Side-chain edits in a minibinder against an HK97-gp10 family protein

The binder covers a surface formed by two helical segments of its target, a short strand and the adjoining loops. The target is an HK97-gp10 family putative phage morphogenesis protein from Limosilactobacillus reuteri, or possibly one domain of it. All structures and binding effects described here come from computation rather than measurement.

Target sequence: MSGNYIKLEGATEIANALRDKQHMTAVKAIVKRNGAMLQSRAQDNMDKAYIKGYSTGATKRSTTLKTADSGLTAIVAPHTAYFSYLEYGTRFMEAKPTLGPALTYQAVQFVNELNRLFK

Starting binder, 66 residues: MKKEELEEQLEKLKESAEKGEFDEELAKYIQEKAKEMAKENEGKDPIFQAILAQIQKLLHAALILN

Predicted starting complex, target first:
């Protein structure tokens, strides 16, 4: 039901280009580490952005990390019904971005780590 | 655009994201340049091609989520 999830994906294309088990293991480790960091950063952003009067604990606790594609994709998702109102705002509530900025930050870090692996 | 300049632009995007902000104009610029670089790299470095594709996918996701 929730459409509010993000993925660190595309590592599959790198893995396909490699055909090297040693690099495959390293890519999977990078995906797992960056997924965990994405989850943590999103949760830290929620702690900072959600003020008293909102259920910051529920959305934070609902935020899961899953891996997919044999470890080549990490998925971070909050699971409260009201996450999108918090993230994007309403006509009565200003947007409080958390997951979006976390994804942006961690995507760059993920690319940096992948790029370093192949230097 | 050179690889080093692409990395610098990505670093700028990360810096604004660390503050909880999203520089949409910069993200669009980087995505466009990564696409151009991928066309120039066709048939050359397959690992770099995959990294450029990864950047395009991640920036697309960021543009949608933000």
């Amino acid at each position: 039901m929730s459409g509010n999830y993000i993925k660190l994906e595309g590592a599959t294309e790198i893995a396909n280009a490699l055909r090297d088990k040693q690099h495959m293991t390293a890519v999977k480790a990078i995906v797992k580490r960056n997924g965990a960091m994405l989850q943590s950063r999103a949760q830290d952003n929620m702690d900072k952005a959600y003020i008293k009067g909102y259920s910051t604990g529920a959305t934070k606790r609902s935020t899961t990390l899953k891996t997919a594609d044999s470890g080549l994709t990490a998925i971070v998702a909050p699971h409260t019904a009201y996450f999108s109102y918090l993230e994007y705002g309403t006509r009565f509530m200003e947007a409080k971005p958390t997951l979006g900025p976390a994804l942006t930050y961690q995507a760059v870090q993920f690319v940096n780590e992948l790029n370093r692996l192949f230097k | 655009m050179k690889k080093e300049e692409l990395e610098e632009q990505l670093e700028k995007l990360k810096e604004s994201a660390e503050k909880g902000e999203f520089d949409e104009e910069l993200a669009k610029y980087i995505q466009e340049k990564a696409k151009e670089m991928a066309k120039e790299n066709e048939g050359k470095d397959p690992i770099f091609q995959a990294i450029l594709a990864q950047i395009q996918k991640l920036l697309h996701a960021a543009l949608i989520l933000n």

Initially, binder helix 1 lies along the target helix bearing Thr104, Tyr105 and Val108, while binder helix 3 runs from target Ala17 and Phe118 toward the strand at Ile6 to Leu8. Each candidate is made from, and compared with, the template, meaning the best design so far. Edits always refer to the binder.

1. Leu13Phe + Leu58Ala. Binder Leu13 rests on target Thr104, and binder Leu58 on target Leu8, Ala107 and Phe110. The mutant should bind less avidly than the template. The new phenylalanine adds target Val108, but the alanine reaches only Ala107. Shortening position 58 may leave a gap without offering a polar bond in return, although either edit could be responsible.

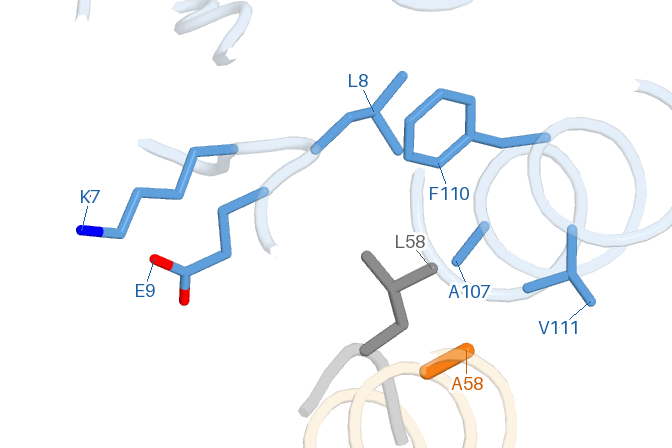
Leu58Ala near target Leu8, Ala107 and Phe110, with the old side chain gray, the new one orange and target residues blue. These views use one predicted model apiece and draw its polar contacts as dashes; the discussion ignores those that don't recur across predictions.

2. Ala17Arg + Ile47Val. Binder Ala17 sits against target Thr104 and Tyr105; binder Ile47, in helix 3, meets target Ala17, Leu18 and Phe118. The binder bearing both edits is predicted to stick far worse than the template. Arginine extends to target Pro101, while valine, one carbon shorter than isoleucine, loses Leu18. Crowding beside helix 1 and thinner hydrophobic packing at position 47 are both plausible causes.

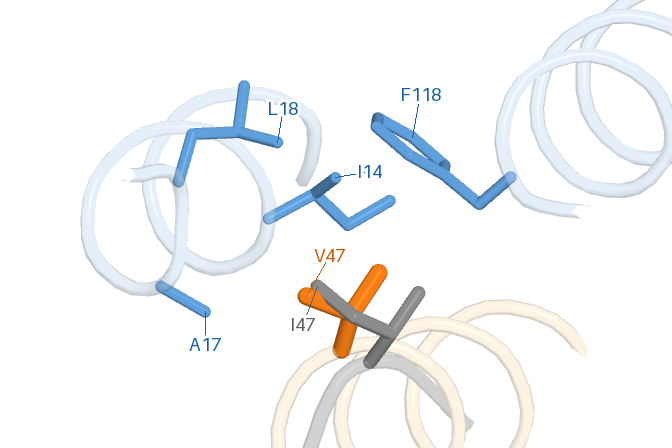
Ile47Val with target Ile14, Ala17, Leu18 and Phe118.

3. Ala50Gly + Leu58Asn. Both positions lie in helix 3, where Ala50 contacts target Glu13 and Ile14, and Leu58 contacts target Leu8, Ala107 and Phe110. The predicted effect is affinity-enhancing, and this candidate becomes the template. Glycine only grazes the target, but binder Pro46, Ile51 and Ala53 gain contacts with target Ala17, Ile14 and Glu13, respectively. Asparagine keeps target Leu8 and hydrogen-bonds to the backbone of target Glu9, a partner that binder Gln54 gives up. Closer seating of the helix and an amide suited to exposed backbone may both contribute.

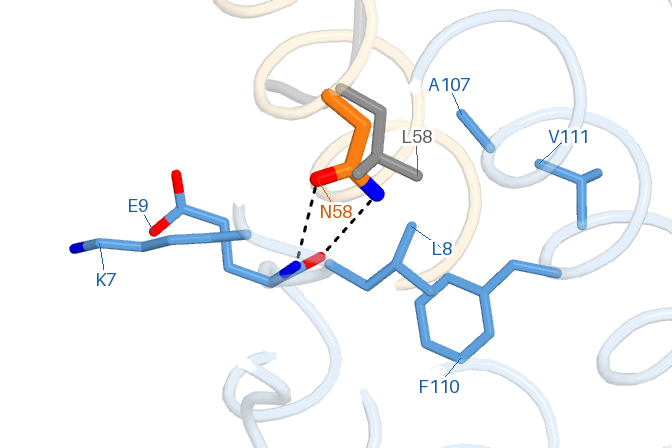
Leu58Asn with target Leu8, Glu9, Ala107 and Phe110.

4. Leu13Tyr + Ala17Phe. In helix 1, Leu13 touches target Thr104, and Ala17 touches target Thr104 and Tyr105. This variant is expected to bind far less tightly than the template. The model cannot place it reliably on the target, so its contacts are unknown. Two aromatic rings one turn apart may be too bulky for this face.

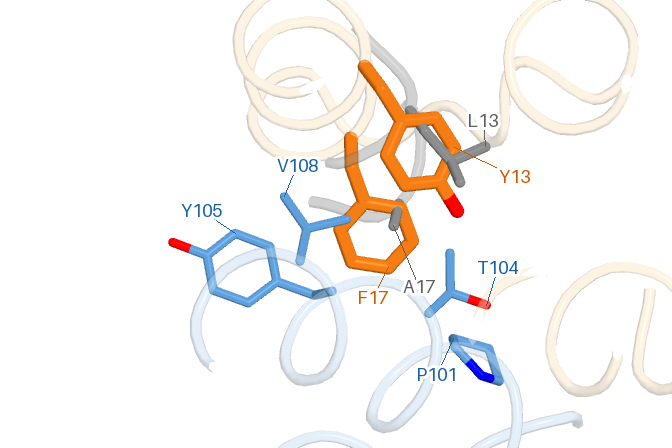
Ala17Phe and Leu13Tyr with target Pro101, Thr104, Tyr105 and Val108.

5. Ile47Ser + Ile51Met. Binder Ile47 covers target Ala17, Leu18 and Phe118, and binder Ile51 lies against target Ile14. The mutant should bind much less avidly than the template. Serine makes no lasting contact, methionine meets target Val111 and Asn115 instead, and binder Pro46 leaves target Ala17. Uncovering the hydrophobic patch is a likely cost, though the edits are not separated.

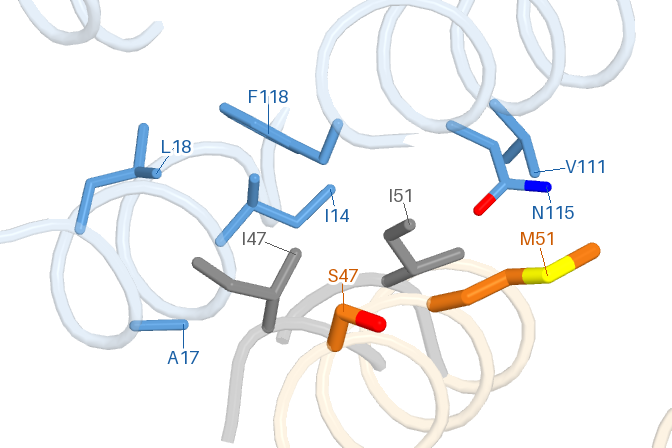
Ile51Met and Ile47Ser with target Ile14, Leu18, Val111, Asn115 and Phe118.

6. Lys3Met + Ile51Gln. Lys3, early in binder helix 1, just brushes target Asn115; binder Ile51 contacts target Ile14. With these edits the binder is modelled to stick worse than the template. Methionine remains peripheral. Glutamine hydrogen-bonds to target Asn115 but leaves Ile14, and binder Ile47 loses target Leu18. The added bond apparently fails to repay the disturbed nonpolar packing.

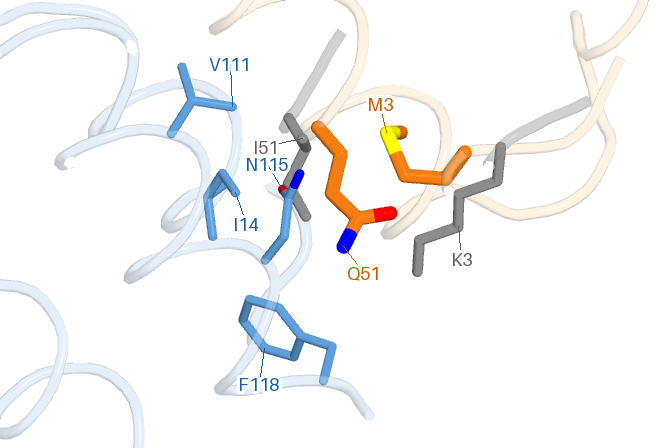
Ile51Gln and Lys3Met with target Ile14, Val111, Asn115 and Phe118.

7. Ala53Val + Ala61Gln. In helix 3, Ala53 lies against target Glu13, while Ala61 hardly reaches target Leu103. The pair is computed to enhance affinity and is carried forward in the template. Valine keeps the Glu13 contact. Glutamine leans on Leu103 and hydrogen-bonds to the backbone of Lys7 in the target strand. Filling that space offers a reasonable explanation, but valine may share the credit.

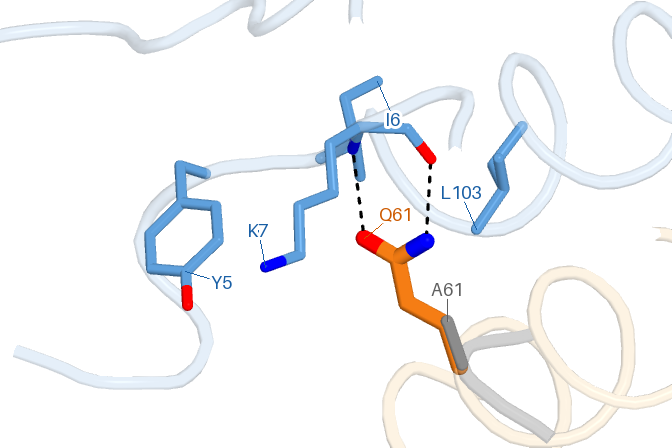
Ala61Gln with target Tyr5, Ile6, Lys7 and Leu103.

8. Asn58Trp. Binder Asn58 hydrogen-bonds to the backbone of target Glu9. The variant is predicted to bind less tightly than the template. Tryptophan trades that bond for packing on target Ala107, Val108 and Val111, and binder Asn66 loses its bond to the target Gly100 backbone. This single edit suggests that a compact polar group suits the site better than a large ring.

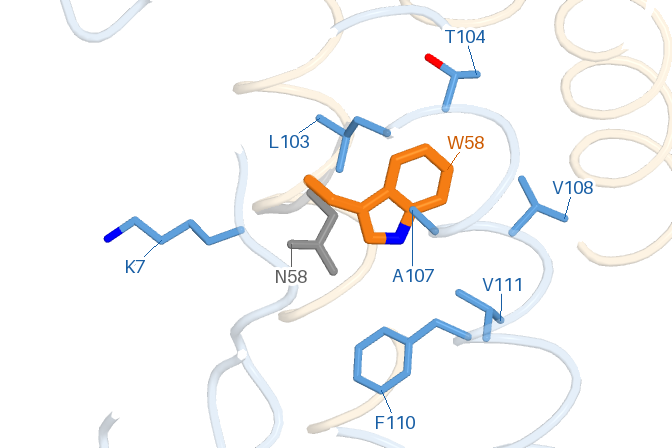
Asn58Trp with target Ala107, Val108, Phe110 and Val111.

9. Gln61His. Binder Gln61 bonds to the target Lys7 backbone and rests on target Leu103. The mutant should bind about as avidly as the template, which is retained. Histidine lacks the bond but spreads over target Tyr5, Ile6, Lys7 and Leu103. Broader packing seems able to replace the hydrogen bond here.

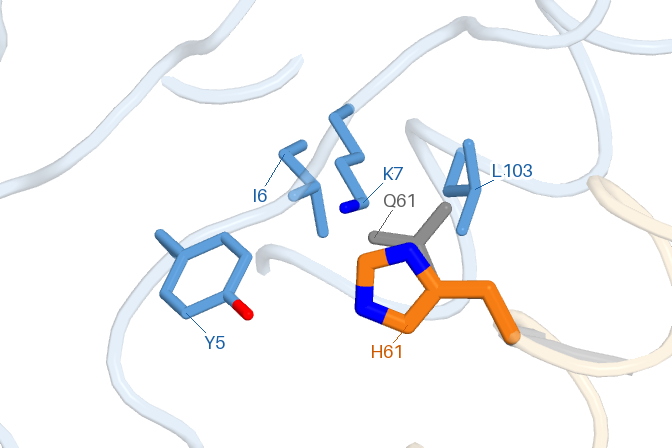
Gln61His with target Tyr5, Ile6, Lys7 and Leu103.

10. Lys14Glu + Phe22Pro. Lys14 of helix 1 lies across target Tyr105, Val108 and Gln109, hydrogen-bonding to Gln109; Phe22, in the following binder loop, touches target Thr104. The edited binder is expected to stick far worse than the template. Glutamate keeps the Gln109 bond and forms a salt bridge with target Arg116, but leaves Tyr105. Proline still meets Thr104, while binder Asn66 loses target Gly100. Charge reversal or a reshaped loop may shift the binder, at a cost the salt bridge does not offset.

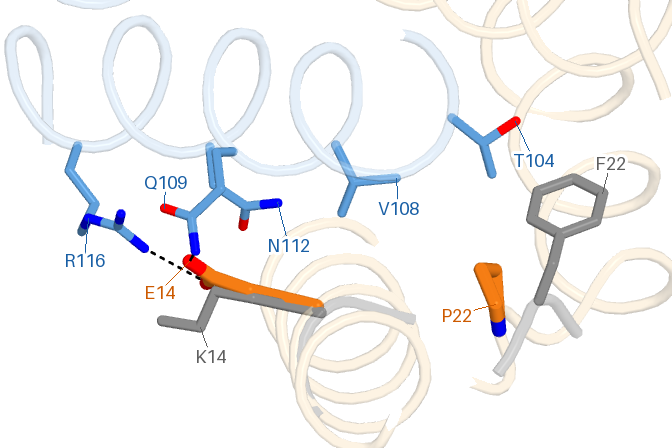
Lys14Glu and Phe22Pro with target Thr104, Val108, Gln109 and Arg116, the old binder laid onto the new pose.

11. Pro46Ile + Val53Asn. In helix 3, Pro46 contacts target Ala17 and Val53 contacts target Glu13. The prediction is strongly affinity-reducing relative to the template. Both contacts persist, and asparagine adds a hydrogen bond to Glu13, so the contacts do not explain the result. Either edit might alter how the helix forms.

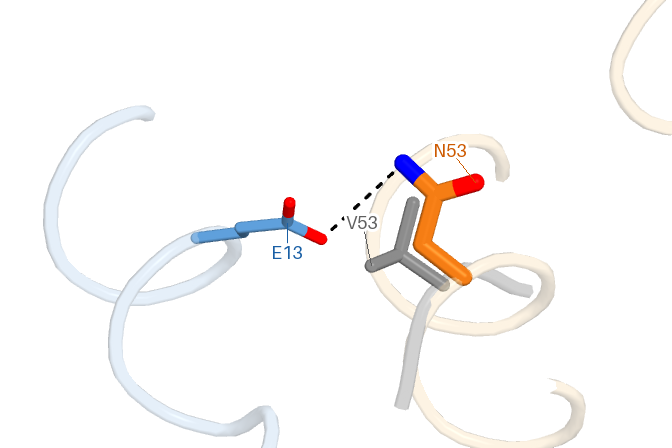
Val53Asn beside target Glu13.

12. Glu11Asp + Gln61Met. Glu11 of helix 1 hydrogen-bonds to target Asn112; binder Gln61 engages the target Lys7 backbone and Leu103. This variant is computed to bind far less tightly than the template. Aspartate preserves its bond, while methionine loses the backbone bond and covers target Tyr5, Ile6, Lys7 and Leu103. Histidine makes the same exchange without penalty, so the cause remains unclear.

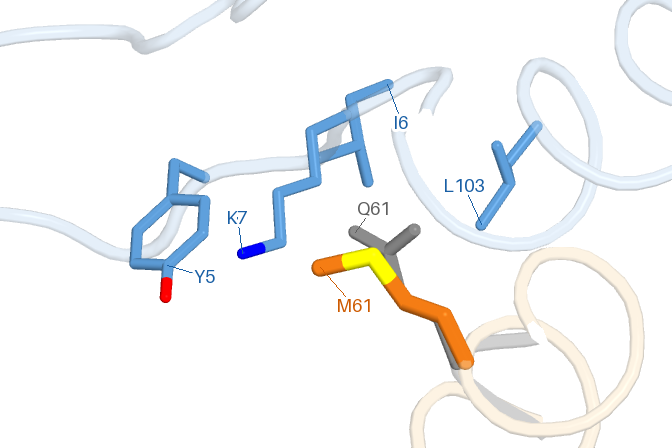
Gln61Met with target Tyr5, Ile6, Lys7 and Leu103.

13. Gln54Tyr. Midway along helix 3, Gln54 touches target Gly10, Phe110 and Leu114. The mutant should bind less avidly than the template. Tyrosine contacts target Glu9, Gly10, Ala107, Phe110 and Val111, but binder Lys57 leaves target Glu9 and binder Asn66 loses its bond to target Gly100. The ring may wedge the helix away from its other partners.

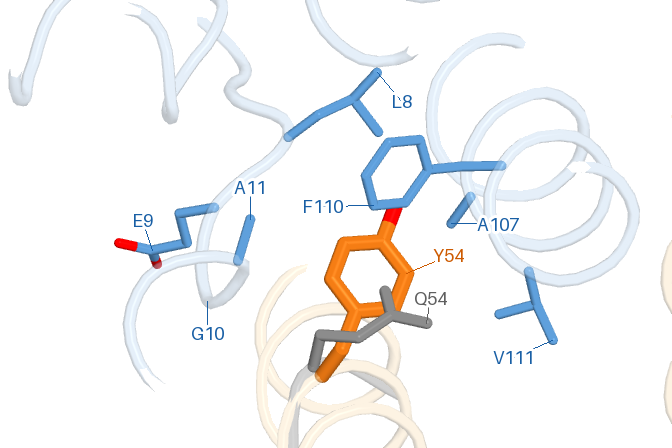
Gln54Tyr with target Glu9, Gly10, Ala107, Phe110 and Val111.

14. Glu18Asp + Phe22Asp. Glu18 of helix 1 lies on target Tyr105, and Phe22 of the binder loop on target Thr104. The binder bearing these edits is predicted to stick far worse than the template. No dependable docking emerges, leaving the cause uncertain. Short, charged aspartates may supply too little packing surface, or may unsettle the binder itself.

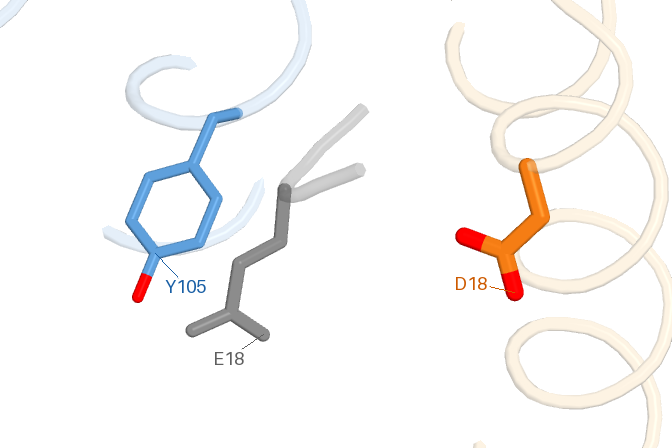
Glu18Asp beside target Tyr105, the variant laid onto the earlier design's pose.

15. Phe22Ser + Val53Asn. Binder Phe22 contacts target Thr104, and binder Val53 contacts target Glu13. The modelled effect is a large reduction in affinity relative to the template. Serine holds no consistent contact, asparagine again bonds to Glu13, and binder Asn66 loses target Gly100. Losing the ring may loosen this end of the interface, but Val53Asn also appears in candidate 11 and could contribute.

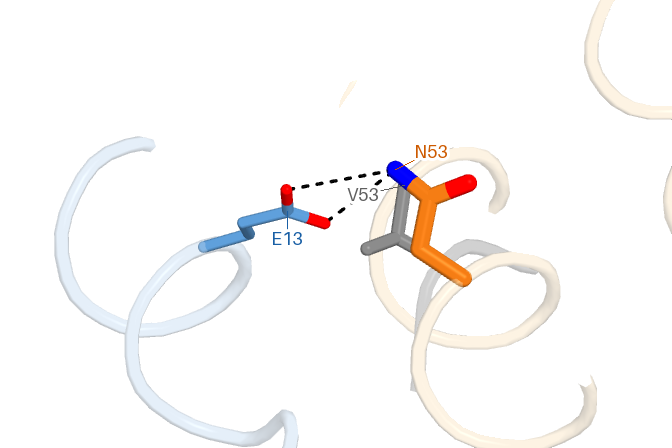
Val53Asn next to target Glu13.

16. Ile47Asp. In the current template, binder Ile47 rests on target Phe118. The variant is expected to bind far less tightly than the template. Aspartate still touches Phe118, but binder Pro46 loses target Ala17. A carboxylate against a hydrophobic patch probably sheds water without finding a compensating partner. This isolated edit agrees with the paired valine and serine results in favoring isoleucine.

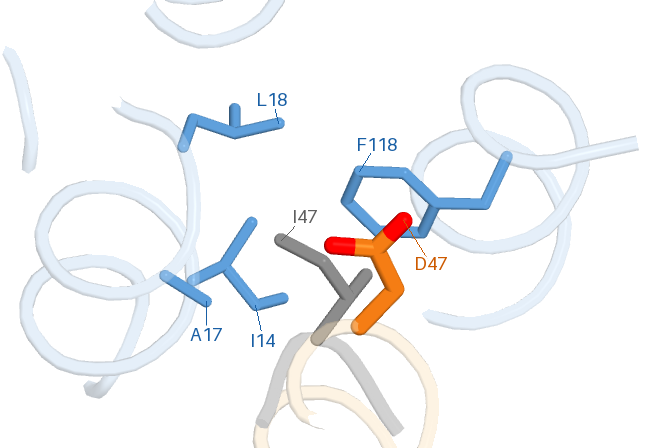
Ile47Asp with target Ile14, Ala17, Leu18 and Phe118.

17. Gln54Ser. Binder Gln54 lies against target Gly10, Phe110 and Leu114. The mutant should bind more avidly than the template, and replaces it. Serine gives up Phe110 and Leu114, keeps Gly10 and hydrogen-bonds to the target Glu9 backbone; binder Asn58 gains target Ala107. Considered alongside tyrosine, this suggests that a small hydroxyl side chain lets the helix settle against the target loop.

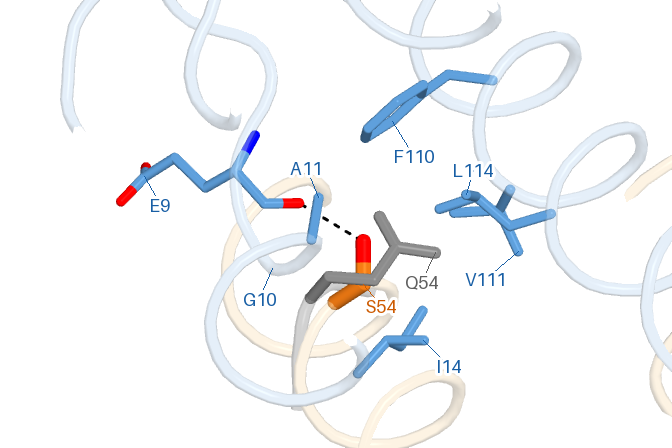
Gln54Ser with target Glu9, Gly10, Phe110 and Leu114.

18. Gly50Leu + Asn58Leu. Binder Gly50 skims target Gly10, Glu13 and Ile14; binder Asn58 bonds to the target Glu9 backbone and touches Glu9 and Ala107. The edited binder is predicted to stick far worse than the template. Leu50 presses on target Glu13 and Ile14, and Leu58 regains the starting contacts with target Leu8, Ala107 and Phe110 but forfeits the bond. Binder Pro46, Ile51 and Val53 lose contacts, reversing the gains in candidate 3. Bulk at position 50 probably lifts the helix, though the lost bond may also matter.

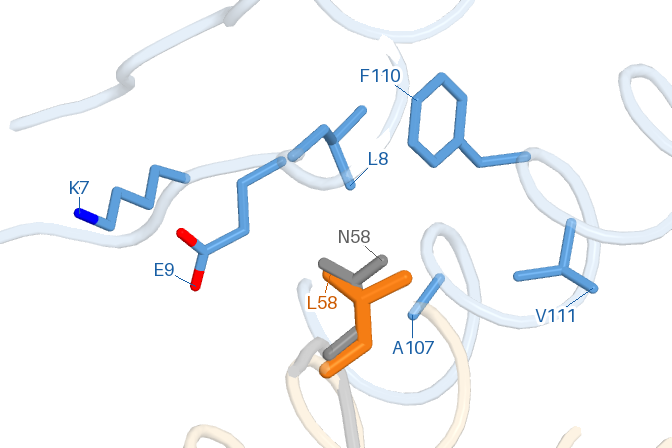
Asn58Leu with target Leu8, Glu9, Ala107 and Phe110.

The best design is candidate 17, carrying Ala50Gly + Ala53Val + Gln54Ser + Leu58Asn + Ala61Gln, all in helix 3. It is predicted to bind far better than the starting design, with a confidently modelled interface.

Final binder: MKKEELEEQLEKLKESAEKGEFDEELAKYIQEKAKEMAKENEGKDPIFQGILVSIQKNLHQALILN

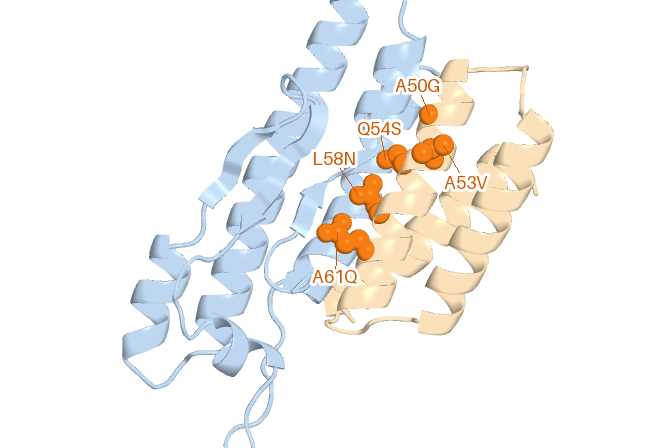
The whole final complex, target pale blue and binder pale orange, with side chains that differ from the start shown as orange spheres.

The predictions favor a binder whose helix 3 sits close to the target and pairs with its exposed backbone. Binder Ser54 and Asn58 provide compact polar groups for the target Glu9 backbone, with Gly50 leaving room nearby. Position 61 accepts glutamine or histidine against the target strand and Leu103. Binder Ile47 and Ile51 supply branched hydrophobic packing around target Ile14, Leu18 and Phe118, while binder Val53 and Lys57 meet target Glu13, the lysine through a salt bridge.

Along target Thr104 to Gln109, the favored designs retain binder Leu13, a small Ala17, the long Lys14 and Glu18, and aromatic Phe22, with binder Asn66 bonding to target Gly100 and Thr104. Evidence for these residues is less direct, because they are either edited in pairs or left untested.

The predictions disfavor large rings at binder positions 54 and 58 and a charge at 47. More tentatively, they disfavor bulk at 13, 17 and 50, shorter side chains at 47, asparagine at 53 and removal of Phe22. An added hydrogen bond or salt bridge appears worthwhile only when the surrounding fit is preserved.